Target, a DUF6778 family protein from Tateyamaria sp., or possibly one domain of it: MALAAVGALAACASTPQVETSLASTLLVTEVRSSTTVQRTETALPKDQITQVAQAKVSSALKSANPSGSRPVRAEMVVTQFYIANPIAGALLGSSVSSISTEITLVDAATGDVVTPAFKVIGHTEARPTILGAAAIKSPNQELEIITNDLANEAKFAIYGN

Starting design, an 83-residue minibinder: HPRFKLNIQAEDGDGDYFNFLASDSDSYDEDAIKARLRQFFSNLEKLVGSLEDVDIEIDVVAASAEDRDDIRDIAEDVIDEFR

Predicted complex (target, then binder):
Amino acid sequence: MALAAVGALAACASTPQVETSLASTLLVTEVRSSTTVQRTETALPKDQITQVAQAKVSSALKSANPSGSRPVRAEMVVTQFYIANPIAGALLGSSVSSISTEITLVDAATGDVVTPAFKVIGHTEARPTILGAAAIKSPNQELEIITNDLANEAKFAIYGN
Amino acid sequence: HPRFKLNIQAEDGDGDYFNFLASDSDSYDEDAIKARLRQFFSNLEKLVGSLEDVDIEIDVVAASAEDRDDIRDIAEDVIDEFR
């Protein structure tokens, strides 16, 4: 009993990946995205996924700390994505779309690493097994959801809100 | 914001992709995570025949490196049960 309570009290899931005093200085001026995903058969084109993720994360990060005095660029690599489909969801009981990225913050002027790479994951809500397959939306709607979540998580990872 | 996210992508020999996700809306309890993982991999094995040639990528985000390593180890242990 006490051991489980100790784990729950950590609340560490809310801890940002960038130290607060450093983060408060940073102004993200650009988000550049790319992908290392190799497969060619995807529910949506890889370039579309990368570009939508870039747009959503850029919007969130560029407005997050307007008083920041140190311009940085976020280099975001999409390392994995999955757009849920009803057939696989029904067969496996897994109905979640997701996008996994690694973000490195670099000095906008010099390119020097300011923060080493950290992982950020966006996803749809977890659904119970087979019944969750009915909640899967169109591929474009799924992409919108996971990239919005990714943007929110990226902002939290850097700024703590 | 979640205490953890465990994201697993599997690619079978035919190039088909499958995904598992668990987050802190699930209690961080080793037995609960293992049960969900066993169900997923058991279903996947039935679908593809064997996990020997399935390429599995594990991504974990957690509040601490210790939690991240623990969650990754849990996932790897379950995968080993099927290989």
């Amino acid at each position: 009993m006490a051991l489980a309570a100790v784990g729950a009290l950590a609340a560490c899931a809310s801890t940002p990946q960038v130290e607060t005093s450093l983060a408060s200085t940073l102004l993200v001026t650009e988000v550049r995205s790319s992908t290392t995903v190799q497969r060619t058969e995807t529910a949506l084109p890889k370039d579309q996924i990368t570009q939508v993720a870039q747009a959503k994360v850029s919007s969130a990060l560029k407005s997050a700390n307007p008083s920041g005095s140190r311009p940085v660029r976020a280099e975001m690599v999409v390392t994995q994505f999955y757009i849920a489909n009803p057939i696989a969801g029904a067969l496996l009981g897994s109905s979640v779309s997701s996008i996994s990225t690694e973000i490195t913050l670099v000095d906008a002027a010099t390119g020097d690493v300011v923060t080493p790479a950290f992982k950020v994951i966006g996803h749809t809500e977890a659904r119970p097994t087979i019944l969750g397959a009915a909640a899967i939306k169109s591929p474009n709607q799924e992409l919108e959801i996971i990239t919005n979540d990714l943007a929110n998580e990226a902002k939290f990872a850097i700024y703590g809100n | 914001h979640p205490r953890f996210k465990l994201n697993i992508q599997a690619e079978d020999g035919d190039g088909d992709y499958f995904n598992f996700l668990a987050s802190d809306s699930d209690s961080y309890d080793e037995d609960a995570i293992k049960a969900r993982l066993r169900q997923f991999f058991s279903n996947l094995e039935k679908l593809v025949g064997s996990l020997e040639d399935v390429d599995i990528e594990i991504d974990v985000v957690a509040a601490s490196a210790e939690d991240r390593d623990d969650i990754r180890d849990i996932a790897e242990d379950v995968i080993d049960e099927f290989r």

The site spans target strands (including Q80, Y82, S98, K119, I121 and H123), helices (including L91, L92 and E153) and loops (including R39, S94 and V96). The binder meets it mainly with three strands and its first helix. All structures here are modeled, and every effect on binding is a prediction drawn from them. Each round tests a substitution on the parent, the best design so far.

Round 1. Does L21F, in the binder's second strand, raise, lower or preserve predicted binding?

Result: It raises it. L21 packs against target V96 and H123, and F21 keeps both while also reaching S98. The broad ring probably covers this patch more fully than leucine can. The L21F design becomes the parent.

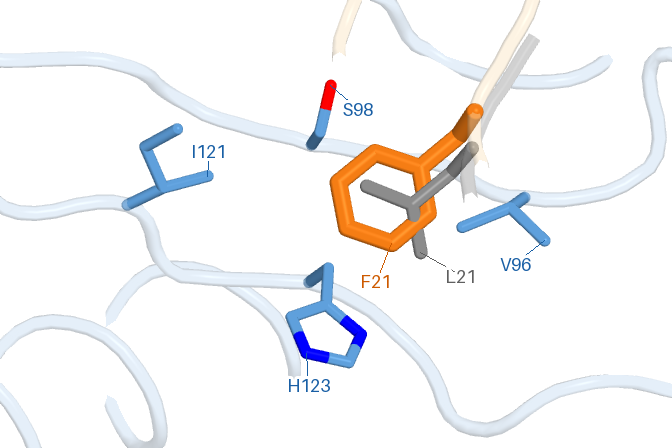
L21F beside target V96, S98, I121 and H123, with the old side chain gray, the new one orange and target residues blue. Each close-up shows one of several predicted models, with close polar atoms joined by dashes; only those that persist from model to model count as bonds in the text.

Round 2. Would you expect L44M, in the binder's first helix, to help it engage the target?

Result: No, predicted engagement seems unaffected. L44 rests against target L92, whereas M44 only grazes it. Methionine is still hydrophobic, which may be why the looser contact costs so little. The parent keeps L44.

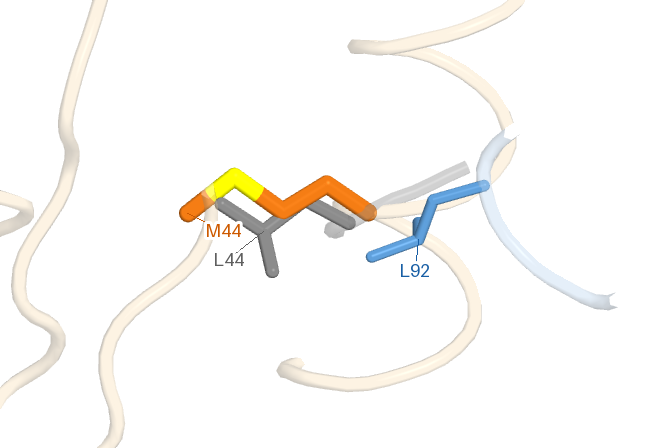
L44M beside target L92.

Round 3. Would F21E, in the binder's second strand, be considered an affinity-maturing change?

Result: No, it erodes predicted affinity. E21 still lies against target V96 and H123 but no longer reaches S98. Losing the ring and placing a charge beside a valine both plausibly contribute. F21 stays.

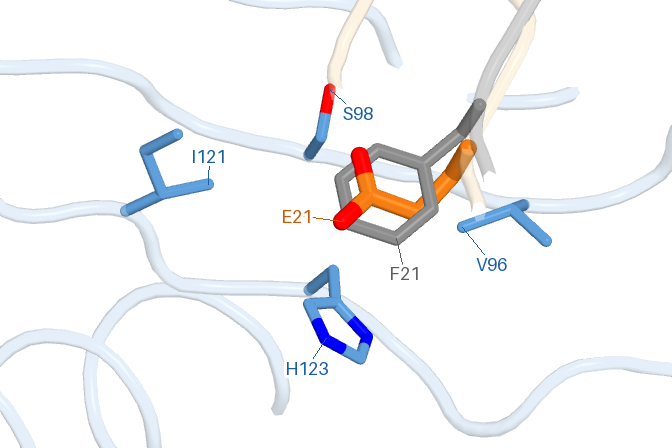
F21E among target V96, S98, I121 and H123.

Round 4. Is L47F, in the binder's first helix, likely to hurt the interaction?

Result: Yes, the model suggests it hurts. In the parent, L47 packs against target L92, while F47 sits against L91 instead. Binder F21 also loses touch with target S98. The rigid ring may fit this pair of leucines less comfortably, and the substitution is dropped.

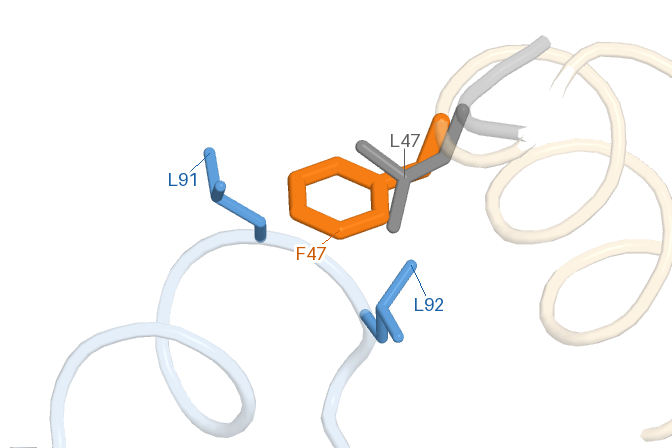
L47F next to target L91 and L92.

Round 5. Does S23L, in the binder's second strand, make it stick better?

Result: No, computed binding stays roughly where it was. Serine and leucine alike only brush target H123. The position seems too peripheral for added hydrophobic bulk to pay off, so the parent is unchanged.

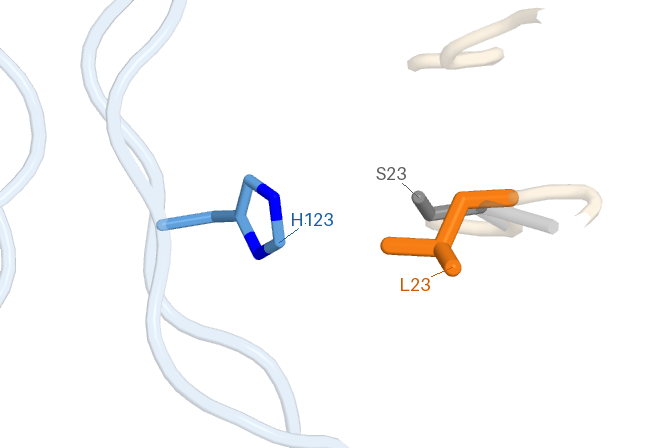
S23L near target H123.

Round 6. Indicate whether N19H, in the binder's second strand, raises, lowers or preserves predicted binding.

Result: It preserves it. Like N19, H19 packs against target Y82 and makes a backbone hydrogen bond to S94. It adds hydrogen bonds to target S98 and the backbone of V96, yet gains nothing overall. Such bonds often just replace ones made with water. N19 is retained.

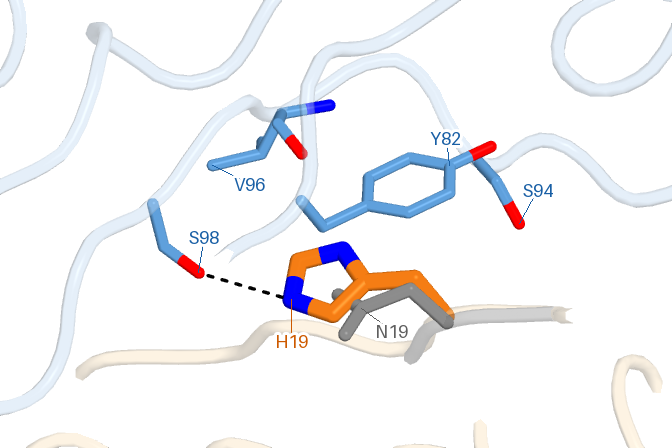
N19H with target Y82, S94, V96 and S98.

Round 7. Would you expect K5E, in the binder's first strand, to help engagement?

Result: No, modeled engagement is about the same. K5 forms salt bridges with target D149 and E153, hydrogen-bonds to the backbone of I121, and packs against I121 and H123. E5 keeps only the I121 packing and forms a hydrogen bond to H123. Since reversing the charge is tolerated, the salt bridges probably contribute little on balance. K5 remains.

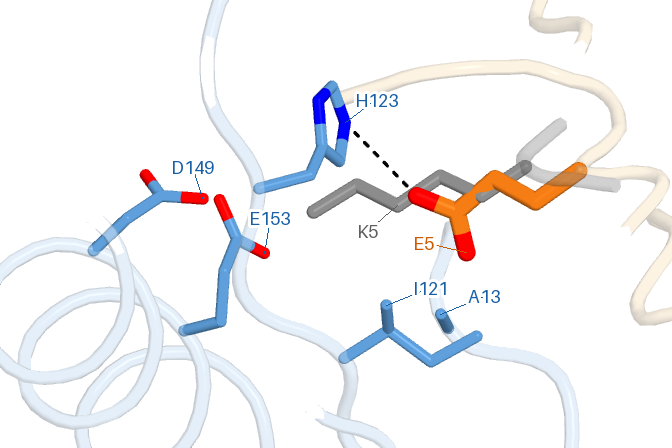
K5E with target A13, I121, H123, D149 and E153.

Round 8. Would N7V, in the binder's first strand, count as affinity-maturing?

Result: No, predicted affinity stays flat. N7 hydrogen-bonds to target Q80 and S98, and V7 trades these bonds for packing against I121. A compact side chain, whether polar or hydrophobic, appears to serve here. The parent keeps N7.

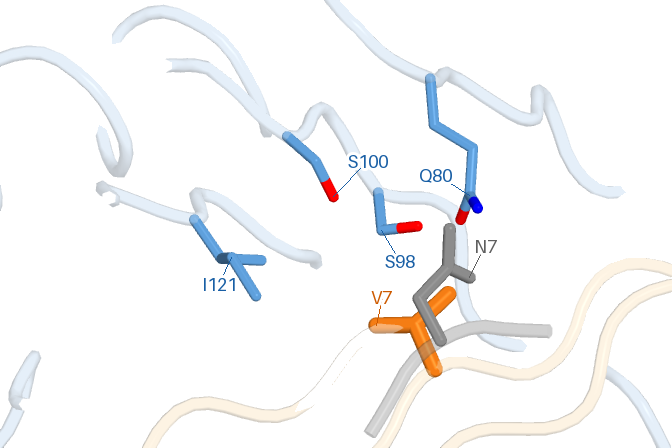
N7V among target Q80, S98, S100 and I121.

Round 9. Is Q9N, in the binder's first strand, likely to hurt the interaction?

Result: No, it is predicted to help. Q9 hydrogen-bonds to the backbone of target F81, whereas the shorter N9 merely skims Q80. That loss cannot itself explain a gain. However, binder Y17 now packs against target Y82, and binder F21 against target I121, so the shorter side chain may let the aromatic residues settle closer. The new parent carries L21F+Q9N.

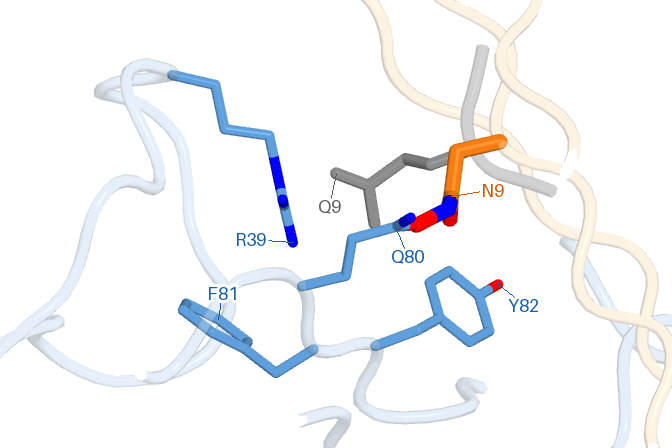
Q9N near target R39, Q80, F81 and Y82.

Round 10. Does N19F, in the binder's second strand, make it stick better?

Result: No, it makes predicted binding much worse. N19 packs against target Y82 and makes a backbone hydrogen bond to S94, but F19 holds no stable contact. The binder shifts position, and its Y17 comes away from target R39 and Y82. Histidine was tolerated in the earlier parent, so the trouble is probably a larger ring with no polar atoms. N19 stays.

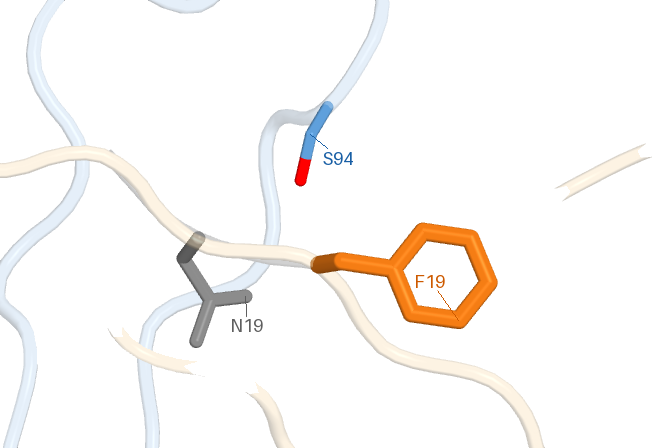
N19F near target S94, with the old binder overlaid on the new pose.

Round 11. Does A62L, in the binder's third strand, raise, lower or preserve predicted binding?

Result: It preserves it. A62 makes only glancing contact with target A13. L62 extends toward S14 and E153 as well, but touches each lightly and apparently finds no pocket to fill. It is not carried forward.

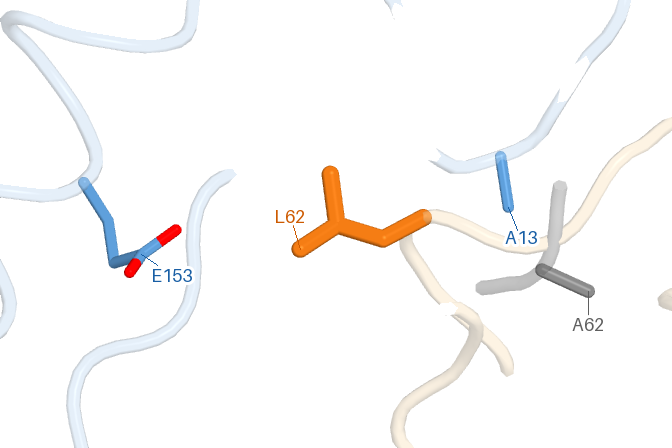
A62L near target A13 and E153.

Round 12. Would you expect F40I, in the binder's first helix, to help engagement?

Result: No, engagement seems unaffected in the model. F40 packs against target L92, while I40 has no persistent target contact. Binder F20 now packs against target L92 and S94, which may make up the loss. The parent keeps F40.

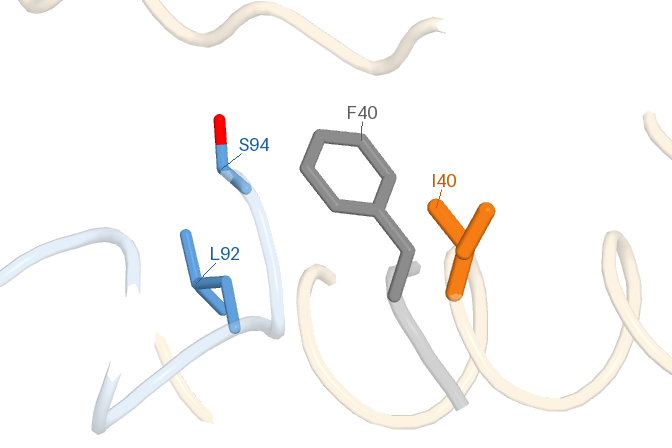
F40I near target L92 and S94.

Round 13. Would F21L, in the binder's second strand, be considered affinity-maturing?

Result: No, it sharply erodes predicted affinity. F21 now spans target V96, S98, I121 and H123, while leucine reaches only V96 and H123. Binder L47 also loses its packing on target L92. Leucine is hydrophobic too, so the ring's breadth seems to be what matters. F21 is kept.

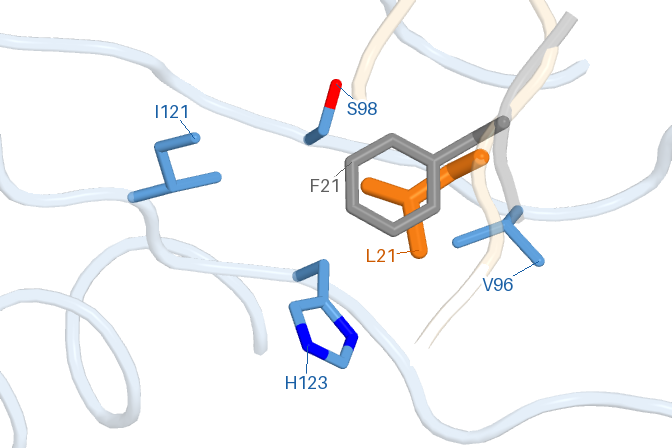
F21L among target V96, S98, I121 and H123.

Round 14. Is F40E, in the binder's first helix, likely to hurt the interaction?

Result: Yes, it is predicted to hurt. F40 lies against target L92, which E40 hardly reaches. Isoleucine gave up this contact without penalty, so the likelier cause is a carboxylate in hydrophobic surroundings. The substitution is dropped.

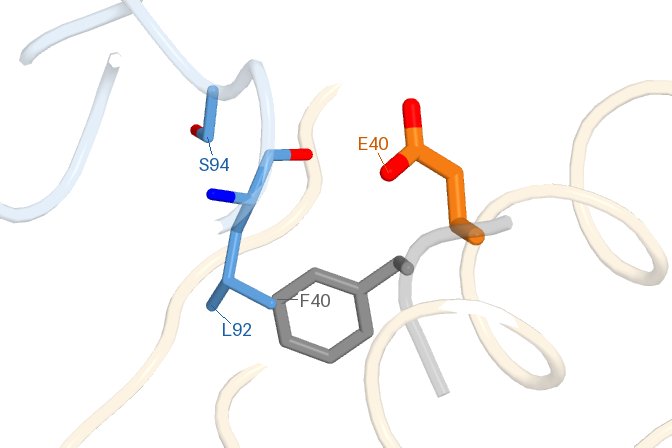
F40E near target L92 and S94.

Round 15. Does N7W, in the binder's first strand, make it stick better?

Result: No, modeled binding becomes far worse. In this parent, N7 only lightly touches target S98 and S100. W7 packs against S98 and hydrogen-bonds to it, but binder F21 loses S98, and binder K5 loses its packing and hydrogen bond with target I121. Where valine fitted earlier, the bulky indole seems to crowd out its neighbors. N7 stays.

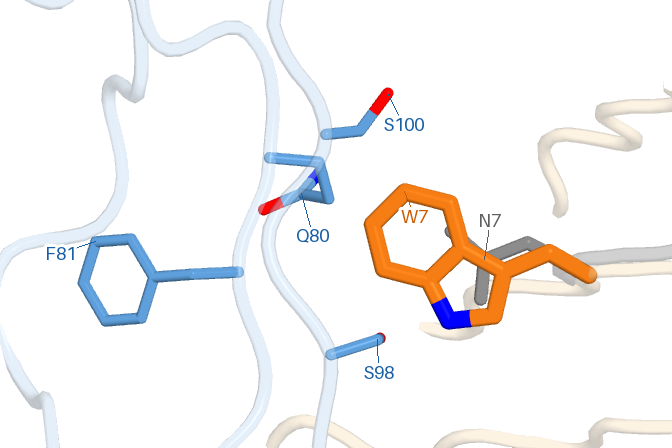
N7W among target Q80, F81, S98 and S100.

Round 16. Indicate whether N43R, in the binder's first helix, raises, lowers or preserves predicted binding.

Result: It raises it. N43 hydrogen-bonds to the backbone of target L91, and R43 instead packs against L92. No salt bridge appears, so the benefit probably comes from arginine's long aliphatic stem covering the leucine while its charged tip stays in water. N43R is carried forward.

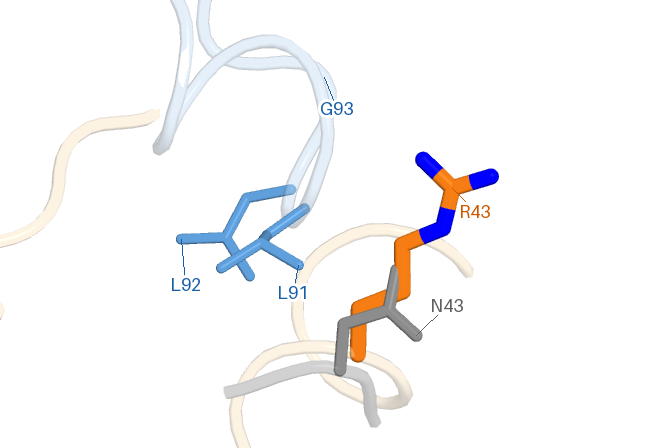
N43R beside target L91, L92 and G93.

The best design overall carries L21F+Q9N+N43R. It is predicted to bind far better than the starting design, and its interface is modeled with confidence.

Final sequence: HPRFKLNINAEDGDGDYFNFFASDSDSYDEDAIKARLRQFFSRLEKLVGSLEDVDIEIDVVAASAEDRDDIRDIAEDVIDEFR

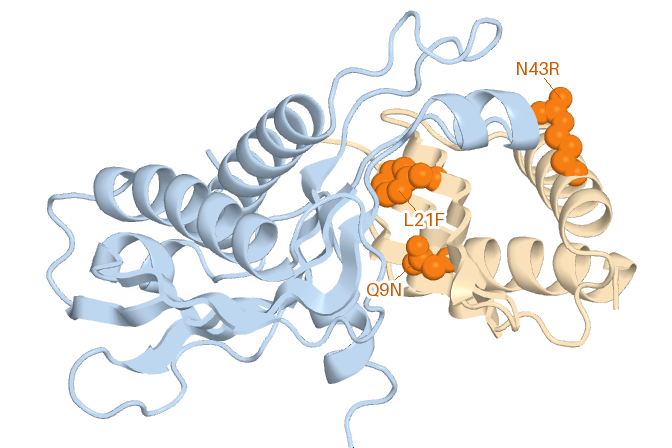
The whole final complex, with the target pale blue, the binder pale orange and the side chains that differ from the start as orange spheres.

For this target, the predictions favor close packing on two patches. One is formed by target V96, S98, I121 and H123, where phenylalanine at binder position 21 outperforms both leucine and glutamate. The other centers on target L92, surrounded by binder F18, F40, R43, L44 and L47. Here the models favor a hydrophobic residue at 40, leucine or methionine at 44, the long arginine side chain at 43, and leucine over phenylalanine at 47.

Around these patches, the predictions favor modest size. Binder position 19 takes asparagine or histidine, both of which keep the backbone hydrogen bond to target S94. Position 7 takes asparagine or valine. Position 9 does better with asparagine than glutamine, perhaps by letting binder Y17 lie against target Y82. Binder D59 and V61 also contact target K119, though neither was varied.

The models argue against tryptophan at binder position 7, phenylalanine at 19 or 47, and glutamate at 21 or 40. They show little reward for leucine at the peripheral positions 23 and 62, and little dependence on the salt bridges at position 5. An added hydrogen bond is no sure route to tighter predicted binding, particularly when the side chain that makes it disturbs its neighbors' packing.